# Side-chain replacements in a minibinder against an OB domain-containing protein

The site on this OB domain-containing protein posed a mixed chemical problem. Exposed leucines and valines on a helix lay beside strands and loops bearing acidic, basic and polar groups, so a binder had to cover a greasy surface without stranding charges or hydrogen-bonding partners. Every structure and binding effect described here was computed, and none was measured.

Target sequence: MQERQVAHKMDIKTANMGKYVQIDRTSEEDKYTPNYVEMEDGTQISRVRILATVLDKYVSEDGNYASLTLDDTTDTIRCKIFKELDIIETIEKGDLVDLIGKIKEYNGERYIQPEIMVRIENPNFEVLRVLELKKMA

Starting design, an 83-residue helical minibinder: DEEAFREALENNDGGSPEYLRELLEFMIEEGFSPRIIFRRLARLFRESPSEEIDDMLAEIEQVMKKEGEDDKALTLSNVFKIQ

Co-folded model of the target and the binder:
Amino acid sequence: MQERQVAHKMDIKTANMGKYVQIDRTSEEDKYTPNYVEMEDGTQISRVRILATVLDKYVSEDGNYASLTLDDTTDTIRCKIFKELDIIETIEKGDLVDLIGKIKEYNGERYIQPEIMVRIENPNFEVLRVLELKKMA
Amino acid sequence: DEEAFREALENNDGGSPEYLRELLEFMIEEGFSPRIIFRRLARLFRESPSEEIDDMLAEIEQVMKKEGEDDKALTLSNVFKIQ
Repeated sequence: MQERQVAHKMDIKTANMGKYVQIDRTSEEDKYTPNYVEMEDGTQISRVRILATVLDKYVSEDGNYASLTLDDTTDTIRCKIFKELDIIETIEKGDLVDLIGKIKEYNGERYIQPEIMVRIENPNFEVLRVLELKKMA
Repeated sequence: DEEAFREALENNDGGSPEYLRELLEFMIEEGFSPRIIFRRLARLFRESPSEEIDDMLAEIEQVMKKEGEDDKALTLSNVFKIQ
């Protein structure tokens, strides 16, 4: 049984750091190996947990693609959603969201492919996450 | 008391005036950036506009301007529909 990678809680600045490693899937052994970001200390990260404010929401005309621009005051990053847009159906500009997703990069753009996204009603959680991350450092 | 303060934040959206000053003092003491403080006040102003909060936003905006971040303050003001 294949195990999922641990979602690393971090700020967006950290999620934009490191070197993206695209796995070459030409062999059967590599077929299920996730792409990852390698941090300066050698840590390999495929999944992240980010708390951020939605600055913008884009939905394509045909409804098959959407993106959110996320900002947590340390940096910005986009979430890109392909085909199954219900995950962001209730998410709008200005919302605070807590998300778990896979870290990706295409044509030099780092982004997140979200797996779970929850709108956070209490804005104090933005303050609490900063404190939590400080203790982890 | 830090634990009690954290629990209060989890149970309170911070809309009441008695918690606002305590929250701001805490954030300043903990070294939070002006951007985080501005964002928290902007959300409060959207829900409960007041001259006091508007004055606080203006003060923090001046701090952000001195740090070359005035366009970020404008972006957040537009996002939360405050001007």

Each trial made replacements in the binder and was compared with the reference, the best design up to that point. The reference changed only where stated.

## Trial 1: R to K at position 6, F to I at position 26

The pair gave a predicted loss. In the reference, R6 in helix 1 lay against target L128, and F26 in helix 2 against target L131. Shorter side chains may have covered these leucines less well, but the variant could not be placed reliably.

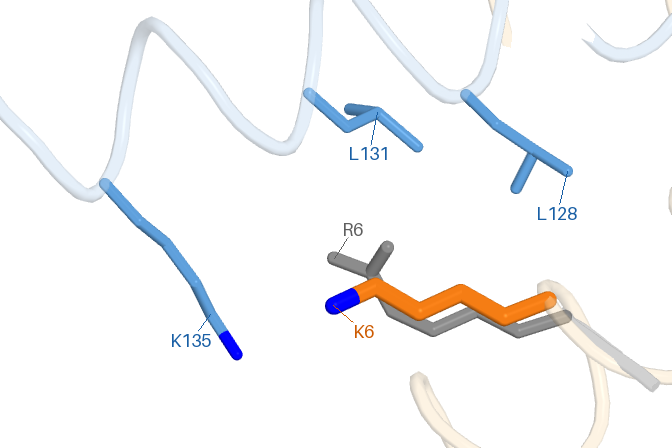
R to K at position 6 near target L128, L131 and K135, with the old side chain gray, the new one orange and target residues blue. Dashes in these pictures mark polar contacts in a single prediction; a bond that most other predictions lack is treated as absent in the text.

## Trial 2: E to I at position 10

This replacement scored below the reference. E10 in helix 1 had hydrogen-bonded to the backbone-level partner N122 of the target and rested on target F125 and L128. Isoleucine might seem suited to those hydrophobic neighbors, and an uncertain pose left the loss unexplained.

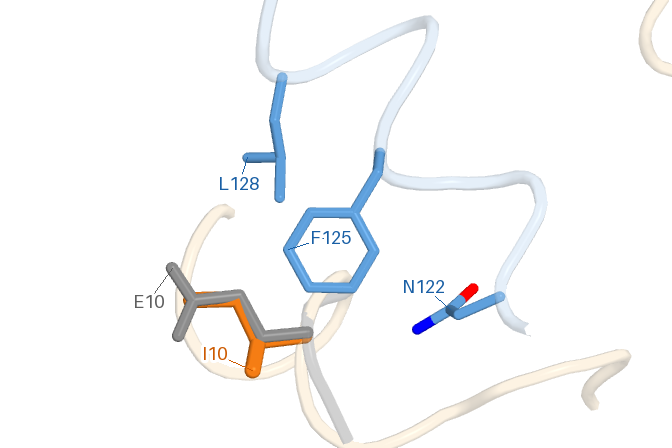
E to I at position 10, with target N122, F125 and L128.

## Trial 3: E to R at position 10, E to Q at position 30, V to L at position 79

Predicted binding was essentially unchanged. Besides E10, the trial altered E30 in helix 2, which had a backbone hydrogen bond with target K134, and V79 in helix 5, which met target L55 and K93. The new contacts were unresolved, and opposing effects could have cancelled.

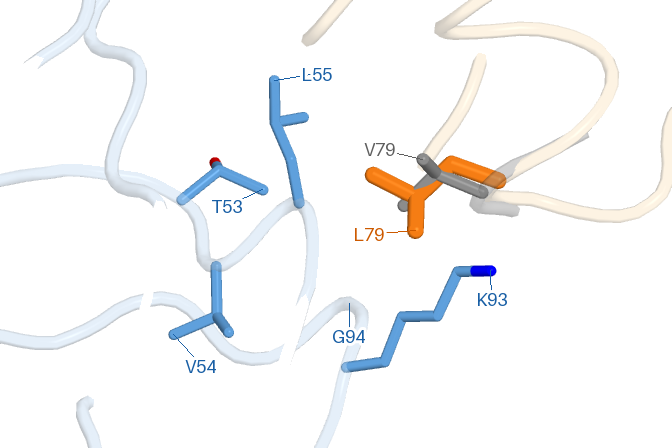
V to L at position 79, beside target T53, V54, L55, K93 and G94.

## Trial 4: E to K at position 2, D to S at position 13

The variant scored level with the reference, without a dependable pose. E2 in helix 1 had formed a salt bridge with target K135, while loop residue D13 only grazed target N122, P123 and N124. Lysine could not keep that bridge, suggesting it mattered little.

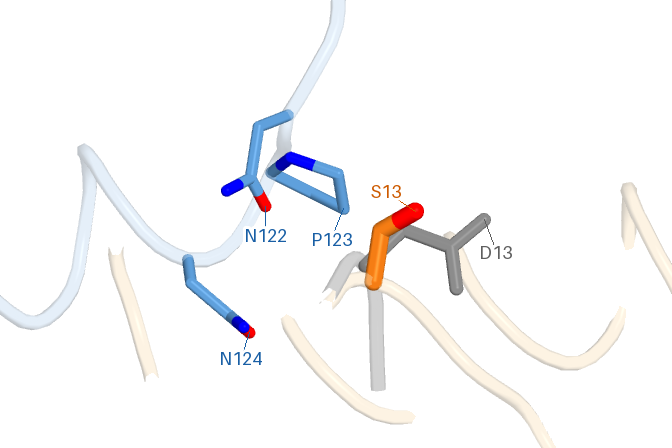
D to S at position 13, near target N122, P123 and N124.

## Trial 5: Y to F at position 19

Removing the hydroxyl brought a predicted gain, and the variant became the reference. Y19 in helix 2 had no steady target contact, and F19 merely brushed target N124. Elsewhere, binder N12 settled against target N122 and the E2 salt bridge disappeared. The benefit may have been indirect, through the binder's own packing.

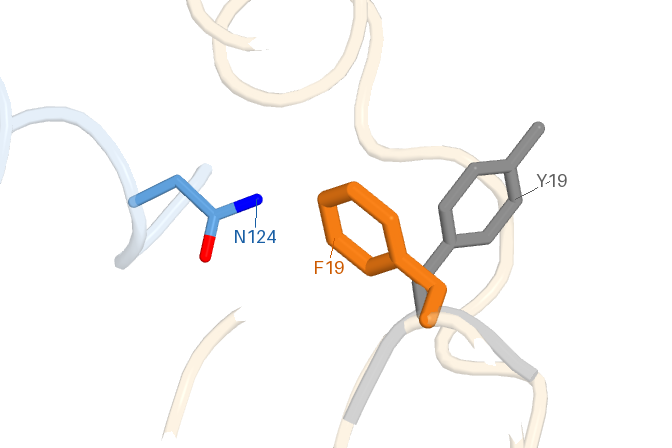
Y to F at position 19, with target N124.

## Trial 6: E to P at position 10, F to G at position 26, R to M at position 43

This variant was expected to be a far weaker binder, and its pose was uncertain. R43 in helix 3 had hydrogen-bonded to target T53 and the backbone of target G94, which methionine's side chain could not do. Glycine removed the ring covering target L131, and proline risked distorting helix 1. Any of these could have contributed.

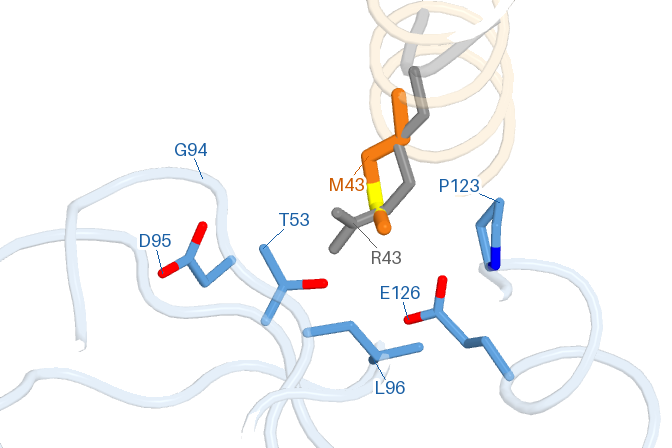
R to M at position 43, laid onto the earlier design's pose, with target T53, G94, L96 and P123.

## Trial 7: R to N at position 39, L to F at position 44, D to L at position 70

A large predicted gain made this the new reference. R39 in helix 3 had hydrogen-bonded to target T53 and formed salt bridges with target D71 and E126. The smaller, neutral N39 made only a hydrogen bond to E126, while binder K72 took up a salt bridge with target D71.

Positions 44 (helix 3) and 70 (helix 5) had no steady target contact before or after, though more hydrophobic residues there may have firmed up the fold. No replacement could be credited individually.

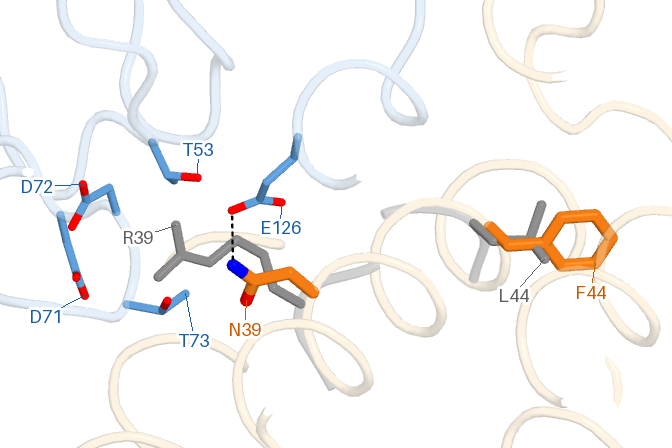
R to N at position 39 and L to F at position 44, with target T53, D71, T73 and E126.

## Trial 8: E to D at position 10, R to K at position 35, R to V at position 46

Together these scored below the reference. D10 kept the contacts of E10. In helix 3, K35 still held target T73 but lacked the salt bridge R35 had made with target D71, and V46 gave up a marginal contact with target G94. The missing bridge was a plausible cause, though not isolated.

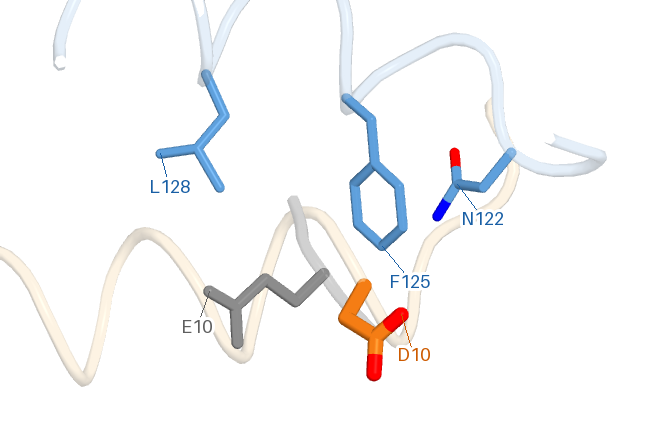
E to D at position 10, with target N122, F125 and L128.

## Trial 9: K to G at position 81

No appreciable change was predicted. This loop position near the binder's C-terminus made no steady target contact with either residue, consistent with a dispensable side chain.

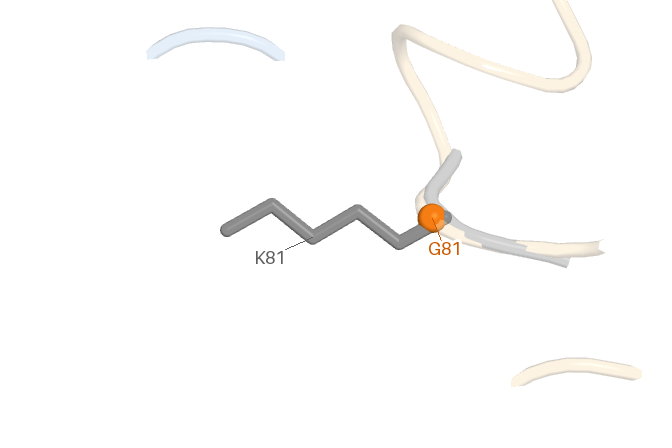
K to G at position 81, with no target residue close enough to be drawn.

## Trial 10: N to S at position 12, F to E at position 19, V to F at position 79

The predicted loss was large, and no reliable pose emerged. Loop residue N12 had made a backbone hydrogen bond with target N124. Glutamate put a charge where F19 may have supported the fold, and phenylalanine added bulk where V79 had met target L55 and K93. Their effects could not be separated.

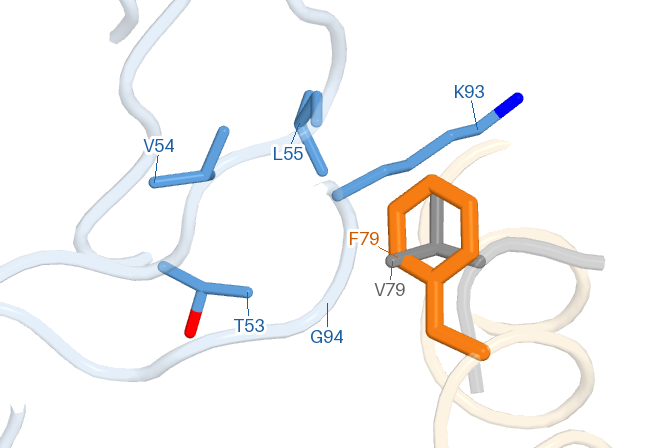
V to F at position 79, beside target T53, V54, L55, K93 and G94.

## Trial 11: L to A at position 9, N to P at position 12

The pair scored about the same as the reference. In helix 1, A9 preserved the backbone hydrogen bonds of L9 with target N122 and N124, and its packing on target N124 and L128. P12 lost the bond to N124, but binder G14 supplied one. Binder E10 lost its bond to target N122, while binder L23 reached target V127. These exchanges appeared to balance.

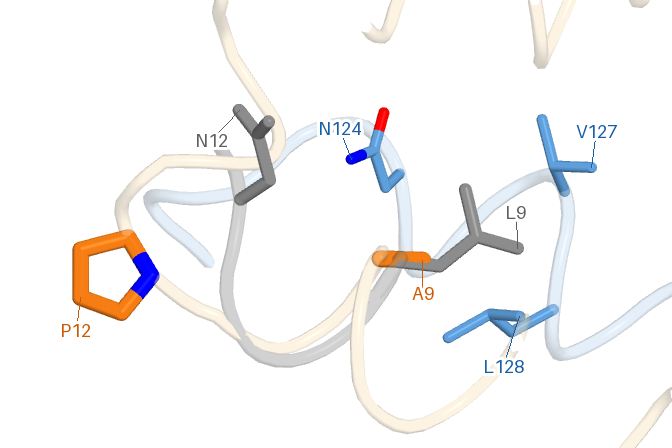
L to A at position 9 and N to P at position 12, with target N124, V127 and L128.

## Trial 12: R to K at position 6

On its own, this replacement left predicted binding about the same. K6 lay on target L128 as R6 had, although its charge sat near the like charge of target K135. The result pointed to position 26 as the likelier source of the loss in trial 1, though the reference had since changed.

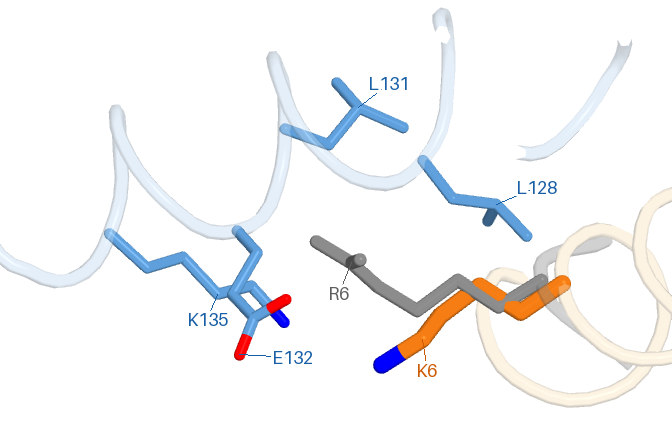
R to K at position 6, with target L128, L131, E132 and K135.

## Trial 13: I to V at position 36

The valine variant was expected to be a stronger binder and became the reference. I36 in helix 3 had pressed against target T73, E126 and V130, whereas V36 touched only T73 and V130. Dropping one carbon may have relieved crowding beside the carboxylate of E126, the partner of binder N39.

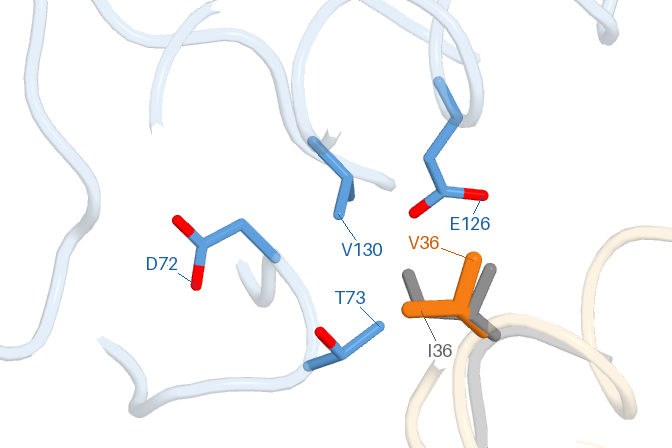
I to V at position 36, with target D72, T73, E126 and V130.

## Trial 14: L to W at position 9

Tryptophan scored far below the reference. It kept the contacts of L9 and also reached target V127 and L131, so more contact did not mean better predicted binding. Since alanine had been tolerated in trial 11, the bulky ring probably crowded the space against the target helix.

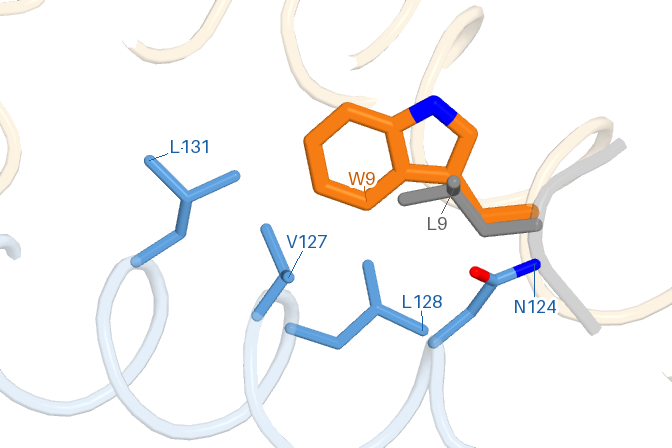
L to W at position 9, with target N124, V127, L128 and L131.

## Trial 15: N to E at position 39, R to F at position 43

A large predicted loss followed, with no trustworthy pose. E39 would have brought negative charge toward target E126, to which N39 had hydrogen-bonded. F43 could not reproduce the hydrogen bonds from R43 to target T53 and G94. Either could have been responsible.

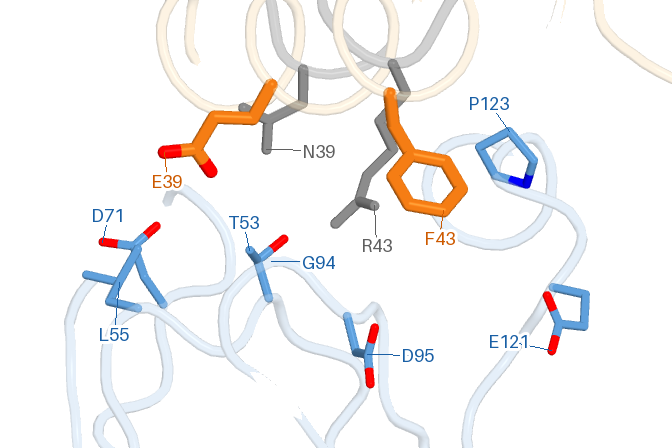
R to F at position 43 and N to E at position 39, laid onto the earlier design's pose, with target T53, D71, G94 and P123.

## Trial 16: V to Y at position 79

This variant was expected to bind far more weakly. Y79 kept the contact with target K93 but lost target L55. Elsewhere, binder N39 lost its bond to target E126 and binder R40 met target V127, suggesting that the ring shifted the interface. Poor room for an aromatic group would also fit trials 3 and 10.

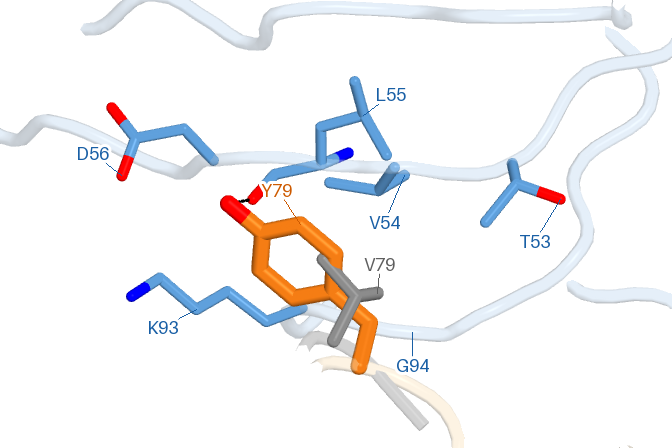
V to Y at position 79, beside target T53, L55, K93 and G94.

## Trial 17: R to M at position 6, E to Q at position 30

The pair yielded a predicted gain and was carried forward. M6 packed on target L131 rather than L128, and Q30 kept the backbone hydrogen bond with target K134. The gain came although binder E2 lost a salt bridge with target K135 and binder E10 left target F125. Uncharged methionine plausibly suited this leucine-rich face near K135, but neither replacement was tested alone.

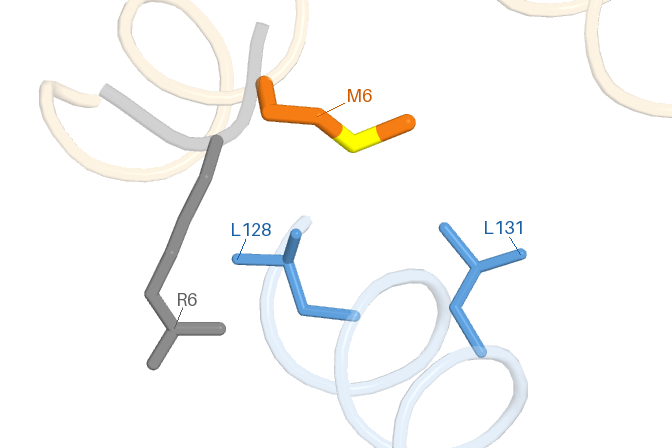
R to M at position 6, with target L128 and L131.

## The resulting design

The trial 17 variant was the best overall. It carried M6, F19, Q30, V36, N39, F44 and L70, scored far above the starting design, and had a confidently modelled interface.

Final sequence: DEEAFMEALENNDGGSPEFLRELLEFMIEQGFSPRVIFNRLARFFRESPSEEIDDMLAEIEQVMKKEGELDKALTLSNVFKIQ

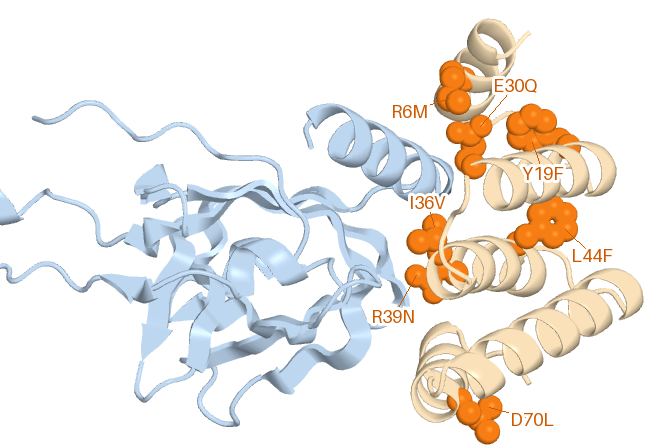
The final complex, with the target pale blue, the binder pale orange and side chains that differ from the start as orange spheres.

## What the predictions favor at this site

The predictions favored hydrophobic cover for target V127, L128, V130 and L131, supplied by binder M6, L9, F26, M27, F32 and V36. Fit appeared to matter more than size, with valine preferred to isoleucine at position 36 and small or medium aliphatic residues suiting positions 9 and 79. Phenylalanine was favored over tyrosine at position 19, despite little direct contact.

The polar part of the site was met by backbone hydrogen bonds at binder positions 9, 10 and 30, a neutral N39 facing target E126, and R35 and K72 paired with target D71. Binder R40 bonded to target N124, and R43 to target T53 and G94.

The clearest things to avoid were large aromatic rings at positions 9 and 79, and isoleucine at position 10. Shrinking F26, replacing R35, stripping the hydrogen-bonding group from position 43 and placing an acid at position 19 or 39 also accompanied predicted losses, though only in combination with other replacements.